# Nanobody variants against a Bacteroidales nucleotidyl transferase domain protein

The target, a polymerase nucleotidyl transferase domain-containing protein from Bacteroidales (possibly one domain of it): MRHTEIIKDIRKKLQQFPPQVMAILYGSEARGDARPDSDIDLLILVNRENITEQERQDIMNPLFEVEYETGVLINPIVLLEKQWGKVVTPFYENVMKEGIVL

The starting nanobody (VHH): EVQLVESGGGLVQPGGSLRLSCAASGRSFSNSNMAWYRQAPGKGRELVAGINFLRGPEYADSVKGRFTISRDNAKNTLYLQMNSLRPEDTAVYYCAATDGLKRIADQDKAESYDYWGQGTLVTVSS

Computed backbone of the complex, before any changes:
């Protein structure tokens, strides 16, 4: 994990949400082969029936702040928790194999 | 300050049942891996059952079908229902939980757990 302090800042900012929001680091940062200019890849699972556009923005805005402050790009994917694992895709398998819970 | 406090241990006859509880305080563990470990006299600590919030419950082969791990996030409490107890189940049972920044795949590794309770003794004897 190359951007450990940035990832800890992301964790802190996302902990401001109710327990219904959780983040999983994947990709090069989770594998341990990130370069200094690598993006931070996040899967964000929301334990709700639906995600409104306002809820999506509320999750995304703290991440944009970190991106602005640090100059490191953050690529979030926001999904409903109930959808995660319904279809076993290569993406699902890779996240479950290499993912790090924030 | 994080604390894990186990309870529910005691003396029980073979074939009996016990329900262990682990009350957690100091933070919410709803997004954490949690587990029960046990240590029999003269042996190392071994995993009994773990619960990963994404992969669900996993059990040691020796307890499958007899023990059930569960948790109540509203009470911040982990449970172990132990049925059909055997003398081989005699041990001190420990609750464990992770702090965060742990691989999903590492839930069964004792090194991944940051918090441990003091243990509760379960004795299965005639």
């Amino acid at each position: 994990m190359r951007h450990t302090e940035i990832i800890k800042d992301i964790r802190k900012k996302l902990q401001q949400f109710p327990p219904q929001v959780m983040a999983i680091l994947y990709g090069s940062e989770a594998r341990g082969d990130a370069r200094p200019d690598s993006d931070i890849d996040l899967l964000i699972l929301v334990n709700r029936e639906n995600i409104t556009e306002q809820e999506r923005q509320d999750i995304m805005n703290p991440l944009f702040e970190v991106e602005y402050e640090t100059g490191v790009l953050i690529n979030p994917i926001v999904l409903l928790e109930k959808q995660w694992g319904k279809v076993v895709t290569p993406f699902y398998e890779n996240v479950m194999k290499e993912g790090i819970v924030l | 300050e994080v604390q894990l406090v186990e309870s529910g241990g005691g003396l029980v006859q073979p074939g009996g049942s016990l329900r262990l509880s682990c009350a957690a305080s100091g933070r919410s563990f709803s997004n954490s891996n949690m587990a029960w470990y046990r240590q029999a006299p003269g042996k190392g600590r071994e995993l009994v059952a773990g619960i990963n919030f994404l992969r669900g419950p996993e059990y040691a082969d020796s307890v499958k079908g007899r023990f059930t791990i569960s948790r109540d996030n509203a009470k911040n409490t982990l449970y172990l229902q132990m049925n059909s107890l055997r003398p081989e189940d005699t041990a001190v049972y420990y609750c464990a939980a992770t702090d965060g920044l742990k691989r999903i795949a590492d839930q069964d590794k004792a090194e991944s757990y940051d918090y441990w309770g003091q243990g509760t003794l379960v004795t299965v004897s005639s």

The site on the target comprised helical residues Ile7, Arg11, Ala30 and Val95 through Glu98, strand residues Val21, Met22, Ile24 and Leu45, and loop residues Trp84 and Gly99 through the C-terminal Leu102. Numbering runs sequentially along each chain and follows no antibody scheme. The structures and binding effects described here, however plausible, were computed and not measured.

1. N33S/K102T, in CDR1 and CDR3 respectively, was predicted to stabilize the complex greatly, and this variant became the current lead. The starting nanobody had no reliable placement on the target, whereas Thr102 now hydrogen-bonded to target Val101, backbone to backbone. Ser33 made no consistent contact. Since the new bond did not use the threonine side chain and the swaps came together, neither could be given the credit.

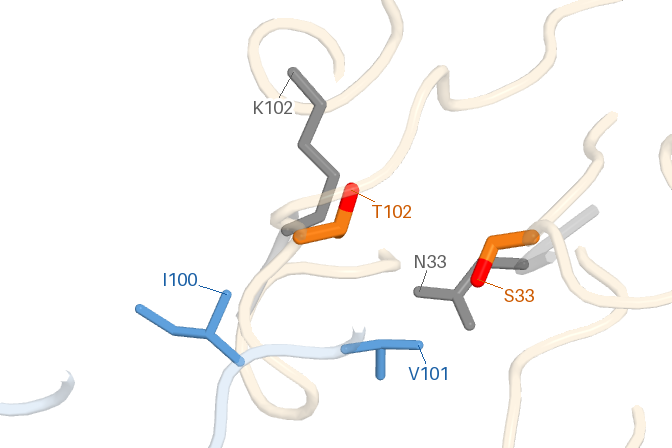
K102T/N33S with target Ile100 and Val101; in the close-ups, old side chains are gray, new ones orange and target residues blue. Each close-up shows one of several predicted models, with close polar atoms joined by dashes; the text goes by what most predictions agree on, which may be fewer bonds.

2. D99T/I104L, both in CDR3, was predicted to be very harmful. In the current lead, the backbone of Asp99 hydrogen-bonded to target Arg11, while Ile104 lay against target Ile24, Met96, Gly99 and Val101 and bonded to Gly99 through the main chain. The variant could not be placed with confidence, and either swap might have been responsible.

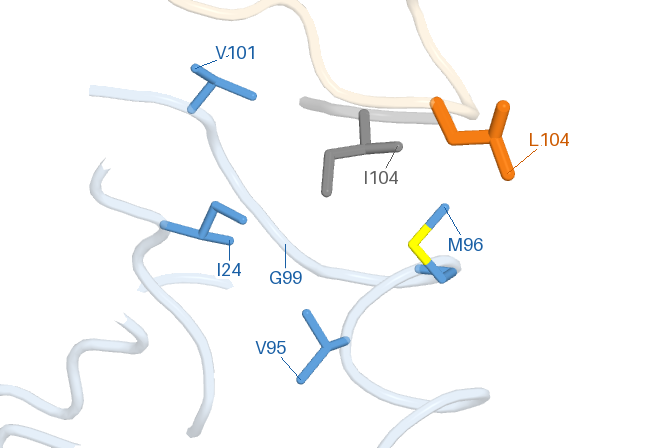
I104L laid onto the earlier design's pose, with target Ile24, Val95, Met96, Gly99 and Val101.

3. N31V/G100Y, in CDR1 and CDR3, was predicted to destabilize the complex severely. Binder Asn31 had hydrogen-bonded to the backbone of target Val21, and Gly100 had just grazed target Arg11, Val101 and Leu102. No dependable pose remained. A valine side chain cannot hydrogen-bond and tyrosine needs far more room than glycine, so both were plausible causes.

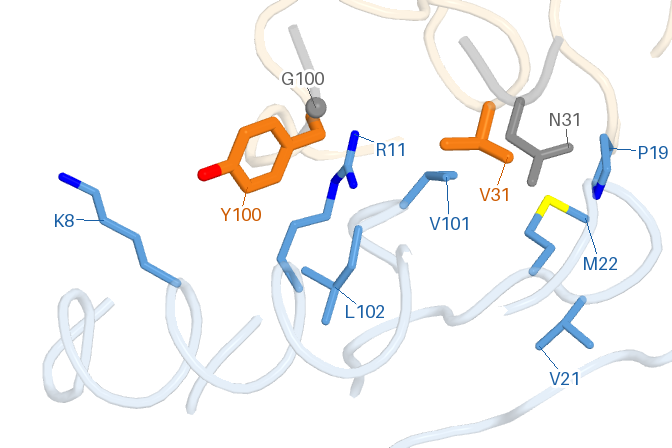
N31V/G100Y with target residues including Arg11, Val21, Val101 and Leu102.

4. G100D, alone in CDR3, was predicted to be very harmful. Glycine's light contacts gave way to an undefined binding mode. A carboxylate might seem a natural partner for nearby target Arg11, but the result suggested that small size or backbone freedom mattered more here than charge pairing.

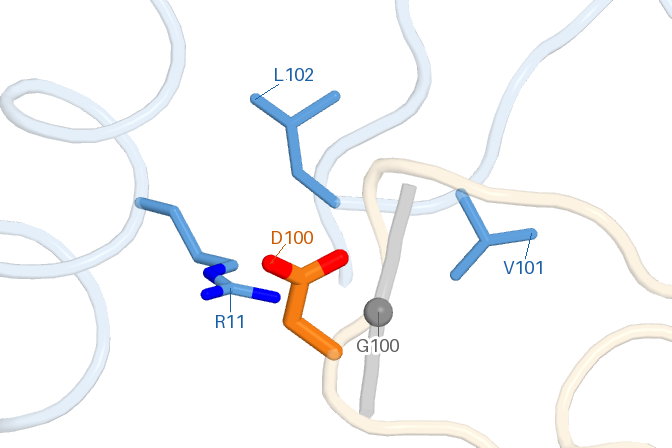
G100D laid onto the earlier design's pose, near target Arg11, Val101 and Leu102.

5. N31E/D99E, in CDR1 and CDR3, was predicted to be harmless but no improvement, and was not kept. Glu31 only brushed target Lys8 and Arg11, giving up the bond to Val21, and Glu99 lost the backbone bond to Arg11. The nanobody shifted, separating its Phe53 from target Met22 and costing its Leu101 both contact with target Lys8 and the main-chain bond to Val101. The contacts did not explain why these losses were tolerated.

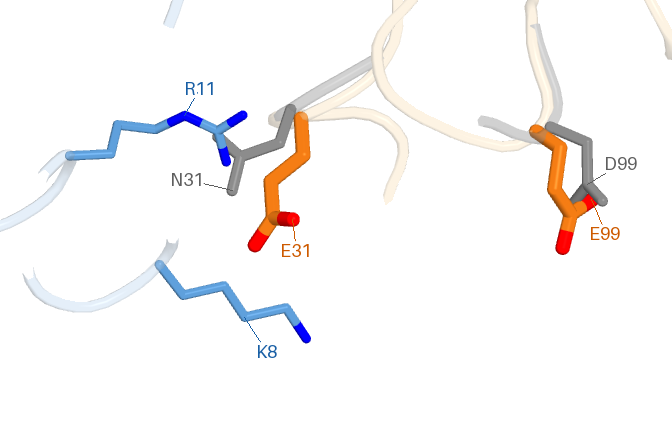
N31E/D99E near target Lys8 and Arg11, with the old binder laid onto the new pose.

6. On its own, the CDR3 swap I104L was predicted to destabilize the complex. Leucine retained all of isoleucine's target partners, including the backbone bond to Gly99, and also reached Val95. The two side chains are isomers, so the penalty probably came from shape, with branching close to the backbone suiting this position better.

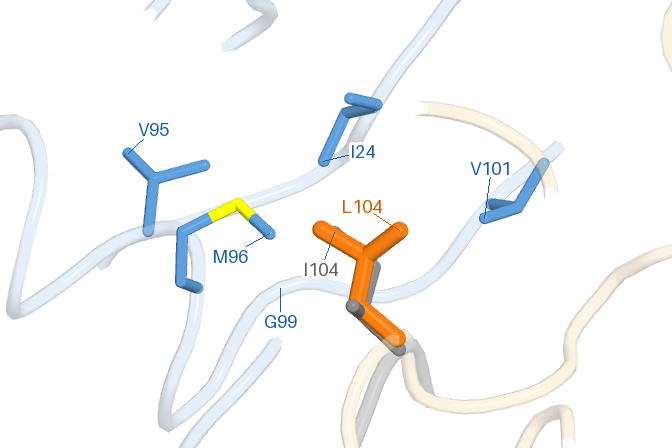
I104L among target Ile24, Val95, Met96, Gly99 and Val101.

7. N31I in CDR1 was predicted to be highly harmful. It removed the amide that bonded to the backbone of target Val21, and the nanobody no longer had a convincing placement. That bond was probably not the whole explanation, since the Glu31 variant had managed without it. A hydrophobic, beta-branched residue may itself have suited this loop poorly.

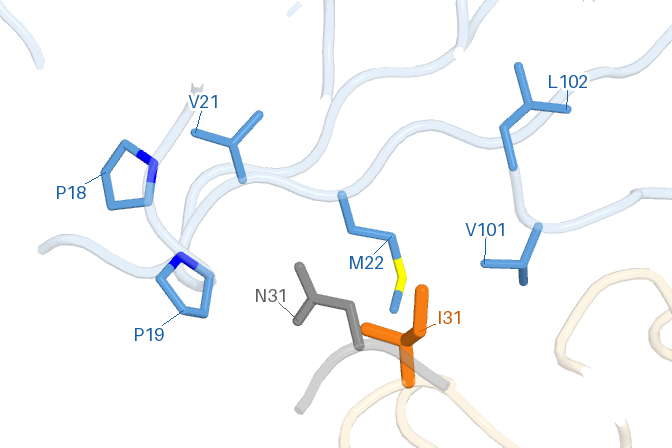
N31I with target residues including Pro18, Pro19, Val21 and Met22.

8. For R103P in CDR3, the prediction was a large destabilization. Arg103 had hydrogen-bonded to the backbones of target Ala30 and Glu98 and rested on Ile100; with proline, no trustworthy pose emerged. Proline lacks arginine's reach and its hydrogen-bond donors, and its ring may also have distorted a stretch that paired with the target's main chain.

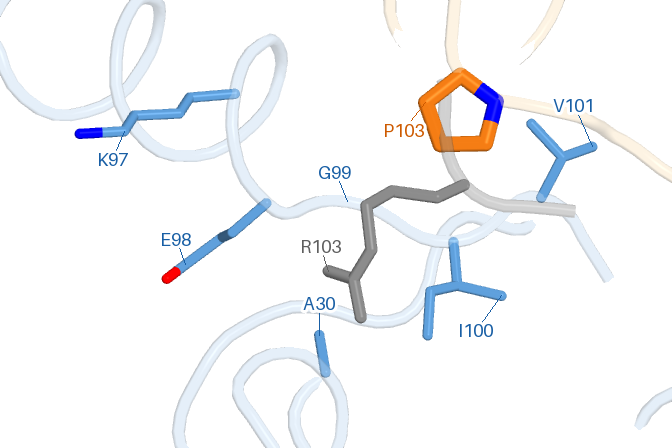
R103P laid onto the earlier design's pose, with target Ala30 and Lys97 through Val101.

9. F53Y in CDR2 was predicted to be harmful. Phe53 had leaned on target Met22. Tyrosine kept that contact, added packing against target Asn47 and Glu81, and hydrogen-bonded to the backbones of Pro19, Gln20 and Asn47. These gains did not account for the outcome, although a hydroxyl entering an interface must shed water, a cost that new bonds do not always repay.

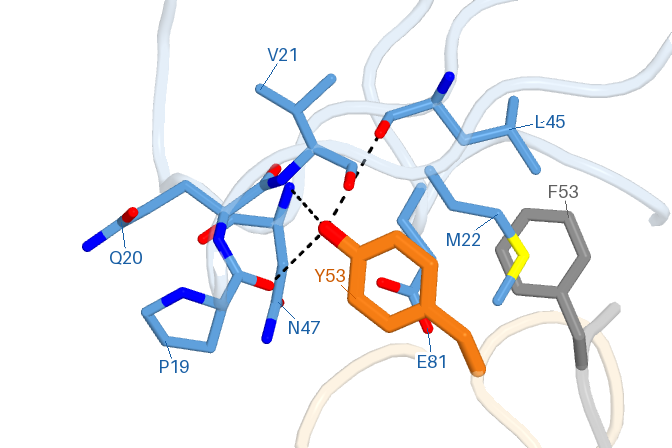
F53Y with target residues including Pro19, Gln20, Met22, Asn47 and Glu81, the old binder laid onto the new pose.

10. The CDR3 swap G100A was predicted to destabilize the complex. Alanine pressed against target Arg11, where glycine had only skimmed Arg11, Val101 and Leu102. The penalty was milder than with aspartate, but a cost for even a methyl group pointed to a tight space or a backbone conformation best suited to glycine.

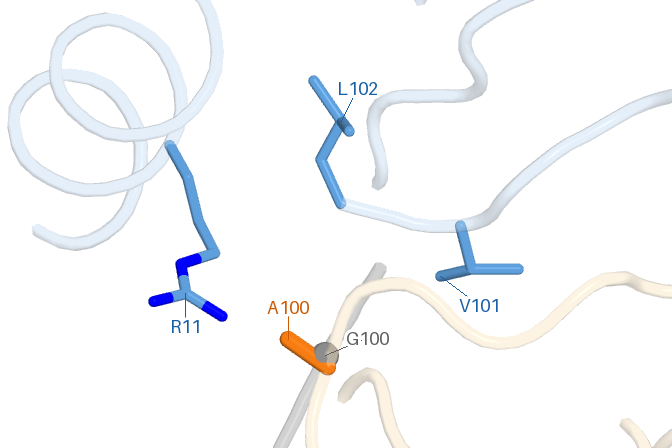
G100A beside target Arg11, Val101 and Leu102.

11. S30V in CDR1 was predicted to be very harmful. Ser30 had made only glancing contact with target Pro19, yet the valine variant had no reliable pose. So slight a contact could not explain the effect, which may have arisen in the conformation of the loop itself.

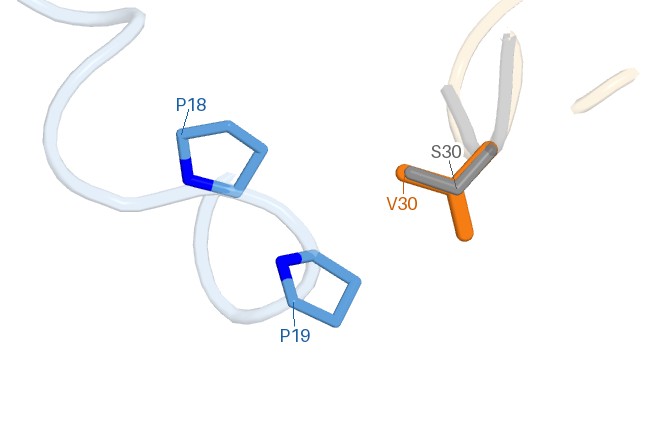
S30V laid onto the earlier design's pose, next to target Pro18 and Pro19.

12. With R55Y in CDR2, the complex was predicted to be strongly destabilized. Arg55 had lain against target Met96, and the variant's placement became uncertain. Aromatic rings often pair well with methionine, but here a rigid ring may have been unable to follow the path of arginine's flexible chain. The lost charge could also have mattered.

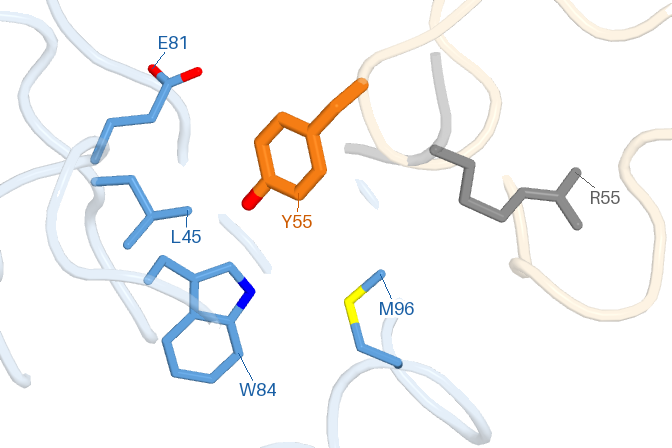
R55Y laid onto the earlier design's pose, with target Leu45, Glu81, Trp84 and Met96.

13. N31V/R103W, in CDR1 and CDR3, was predicted to be severely harmful. It replaced side chains that bonded to the target's backbone, Asn31 at Val21 and Arg103 at Ala30 and Glu98, and left no well-defined complex. Both binder positions had already been sensitive to single swaps, so the damage could not be assigned to either.

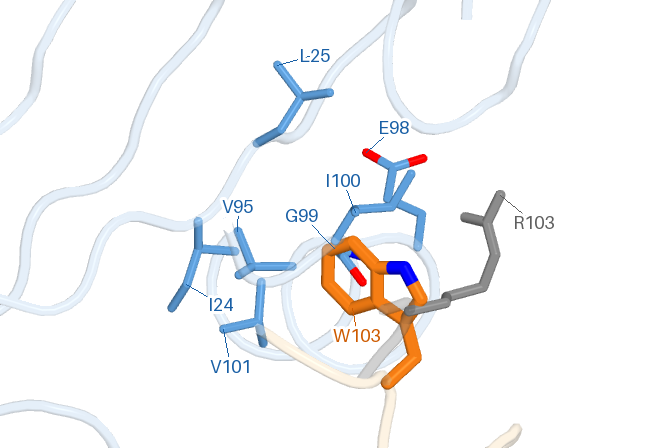
R103W laid onto the earlier design's pose, with target residues including Ile24, Val95, Glu98 and Ile100.

14. F53L in CDR2 was predicted to be helpful, and it joined N33S/K102T in the current lead. Where phenylalanine had contacted target Met22, leucine settled against Val101, a target residue also held by CDR3. Meanwhile, binder Ile104 lost touch with target Ile24. The smaller aliphatic side chain seemingly fitted this hydrophobic surface well enough to outweigh the lost contacts.

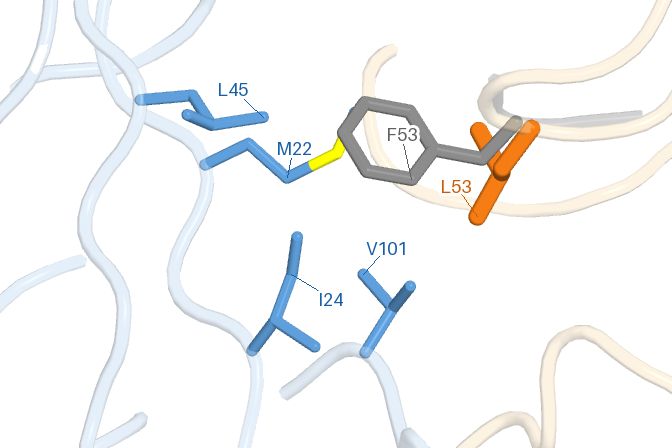
F53L with target Met22, Ile24, Leu45 and Val101.

15. L53V, at the same CDR2 position, was predicted to destabilize the complex greatly. Valine gave up target Val101 and contacted Met22, as phenylalanine and tyrosine had. Of these residues only leucine packed against Val101, which suggested that the position needed a particular length and shape as well as hydrophobicity.

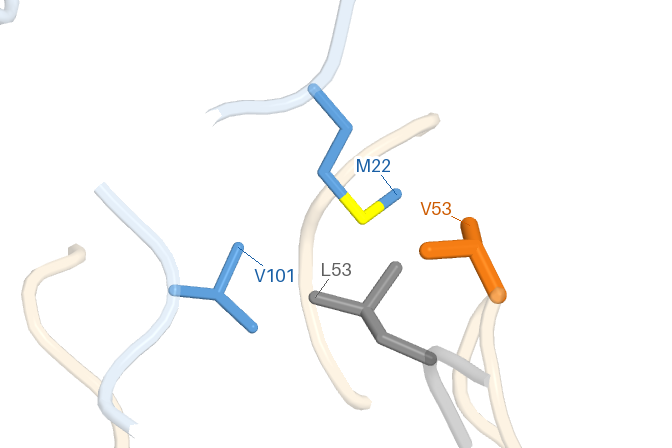
L53V with target Met22 and Val101.

16. I104M in CDR3 was predicted to be very harmful. Methionine preserved the contacts with target Met96, Gly99 and Val101 and the main-chain bond to Gly99, while adding Ile24 and Val95. As with leucine here, broader contact came with a poorer result, so the contacts offered no explanation. The stiffer isoleucine may have held the loop in shape and given up less freedom on binding.

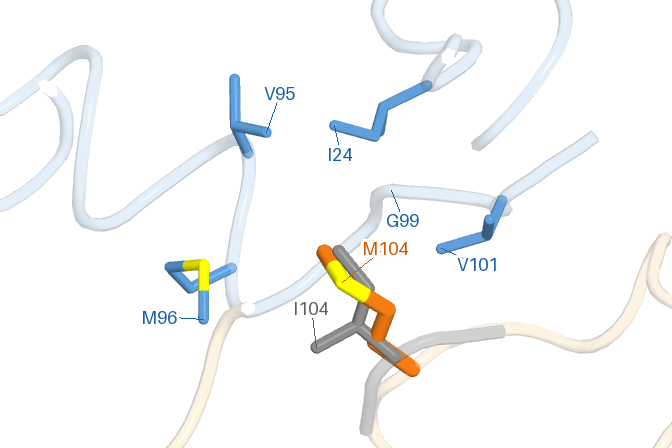
I104M among target Ile24, Val95, Met96, Gly99 and Val101.

17. R103T, also in CDR3, was predicted to destabilize the complex. Threonine lost arginine's bonds to the backbones of target Ala30 and Glu98 and only grazed Lys97, Gly99 and Ile100. Binder Ile104 regained target Ile24, apparently without making up the difference. Threonine was probably too short to replace arginine, though easier on the backbone than proline.

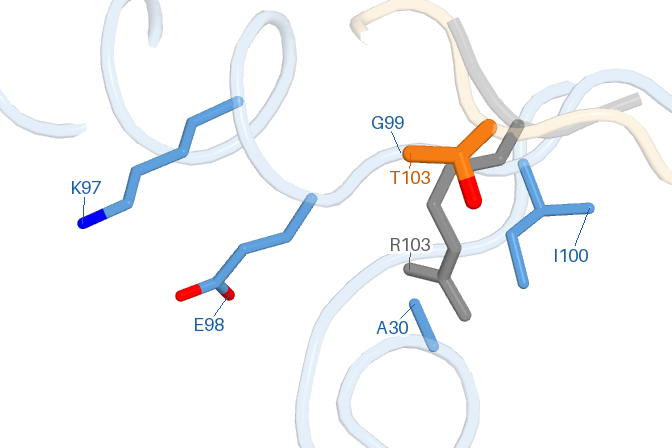
R103T with target Ala30 and Lys97 through Ile100.

18. G100D, now made in the lead carrying Leu53, was predicted to be highly harmful once more. Binder Gly100 had lightly touched target Arg11 and Val101, and aspartate again left the nanobody without a credible placement. The change in CDR2 had evidently not relaxed the preference for glycine in CDR3.

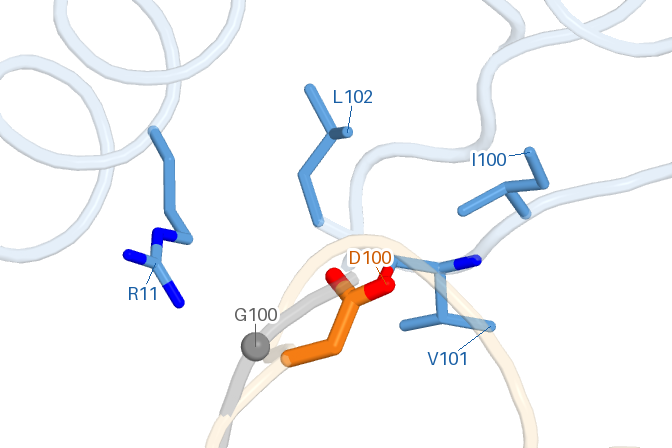
G100D laid onto the earlier design's pose, with target Arg11, Ile100, Val101 and Leu102.

19. N52F in CDR2 was predicted to stabilize the complex and was kept. Neither asparagine nor phenylalanine made lasting contact with the target, so the interface contacts did not explain the gain. The ring might have helped to position the neighbouring binder residues Leu53 and Leu54.

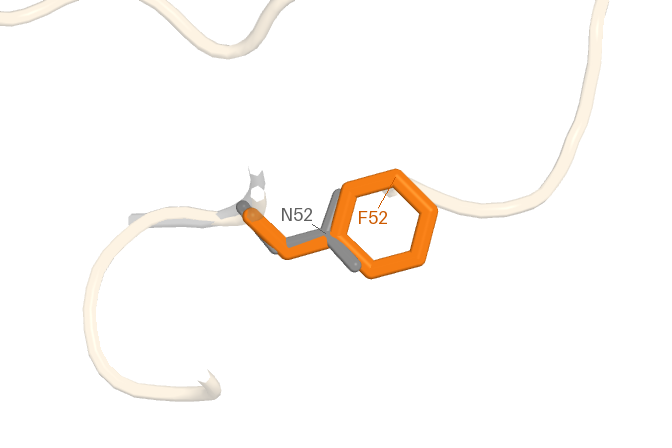
N52F, with no target residue close enough to be drawn.

The best design overall carried N33S/N52F/F53L/K102T. Its interface was modelled with confidence, and its complex was predicted to be far more stable than that of the starting nanobody.

Its sequence: EVQLVESGGGLVQPGGSLRLSCAASGRSFSNSSMAWYRQAPGKGRELVAGIFLLRGPEYADSVKGRFTISRDNAKNTLYLQMNSLRPEDTAVYYCAATDGLTRIADQDKAESYDYWGQGTLVTVSS

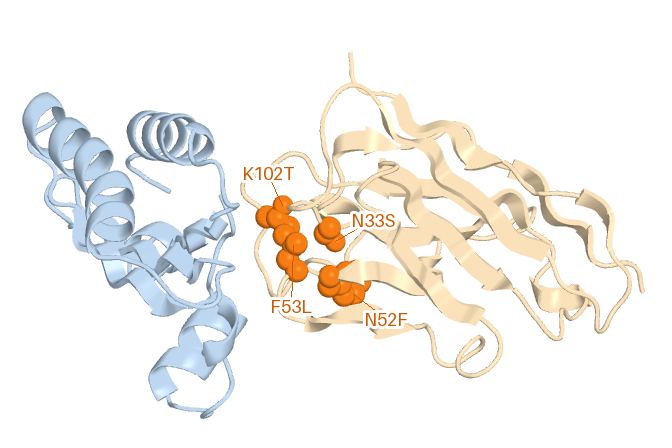
The whole final complex, with the target pale blue, the binder pale orange and the side chains that differ from the start as orange spheres.

The predictions favored a binder that laid CDR3 along the target's C-terminal segment, main chain to main chain. Binder Leu101 and Thr102 bonded to target Val101, and binder Ile104 to target Gly99. On either side, the backbone of binder Asp99 held target Arg11, and binder Ala105 rested on target Lys97. Within this loop, the preferred residues were glycine at 100, a long hydrogen-bonding arginine at 103, and the beta-branched isoleucine at 104. Thr102 and Ser33 were supported only as a pair.

In CDR2, the predictions favored aliphatic packing, with Leu53 on target Val101 and the unvaried Leu54 across target Met22, Ile24, Leu45 and Met96, flanked by binder Phe52 and Arg55. CDR1 fared best with polar residues at 30 and 31. Its Arg27 lay near target Arg11, a possible repulsion that went untested.

The swaps to avoid, on these predictions, were beta-branched hydrophobic residues at binder positions 30 and 31, an added side chain at 100, an aromatic ring or valine at 53, tyrosine at 55, proline or threonine at 103, and leucine or methionine at 104. At 53, 100 and 104, closer or broader contact came with weaker predicted binding, so side-chain shape appeared to be a better guide than the extent of contact.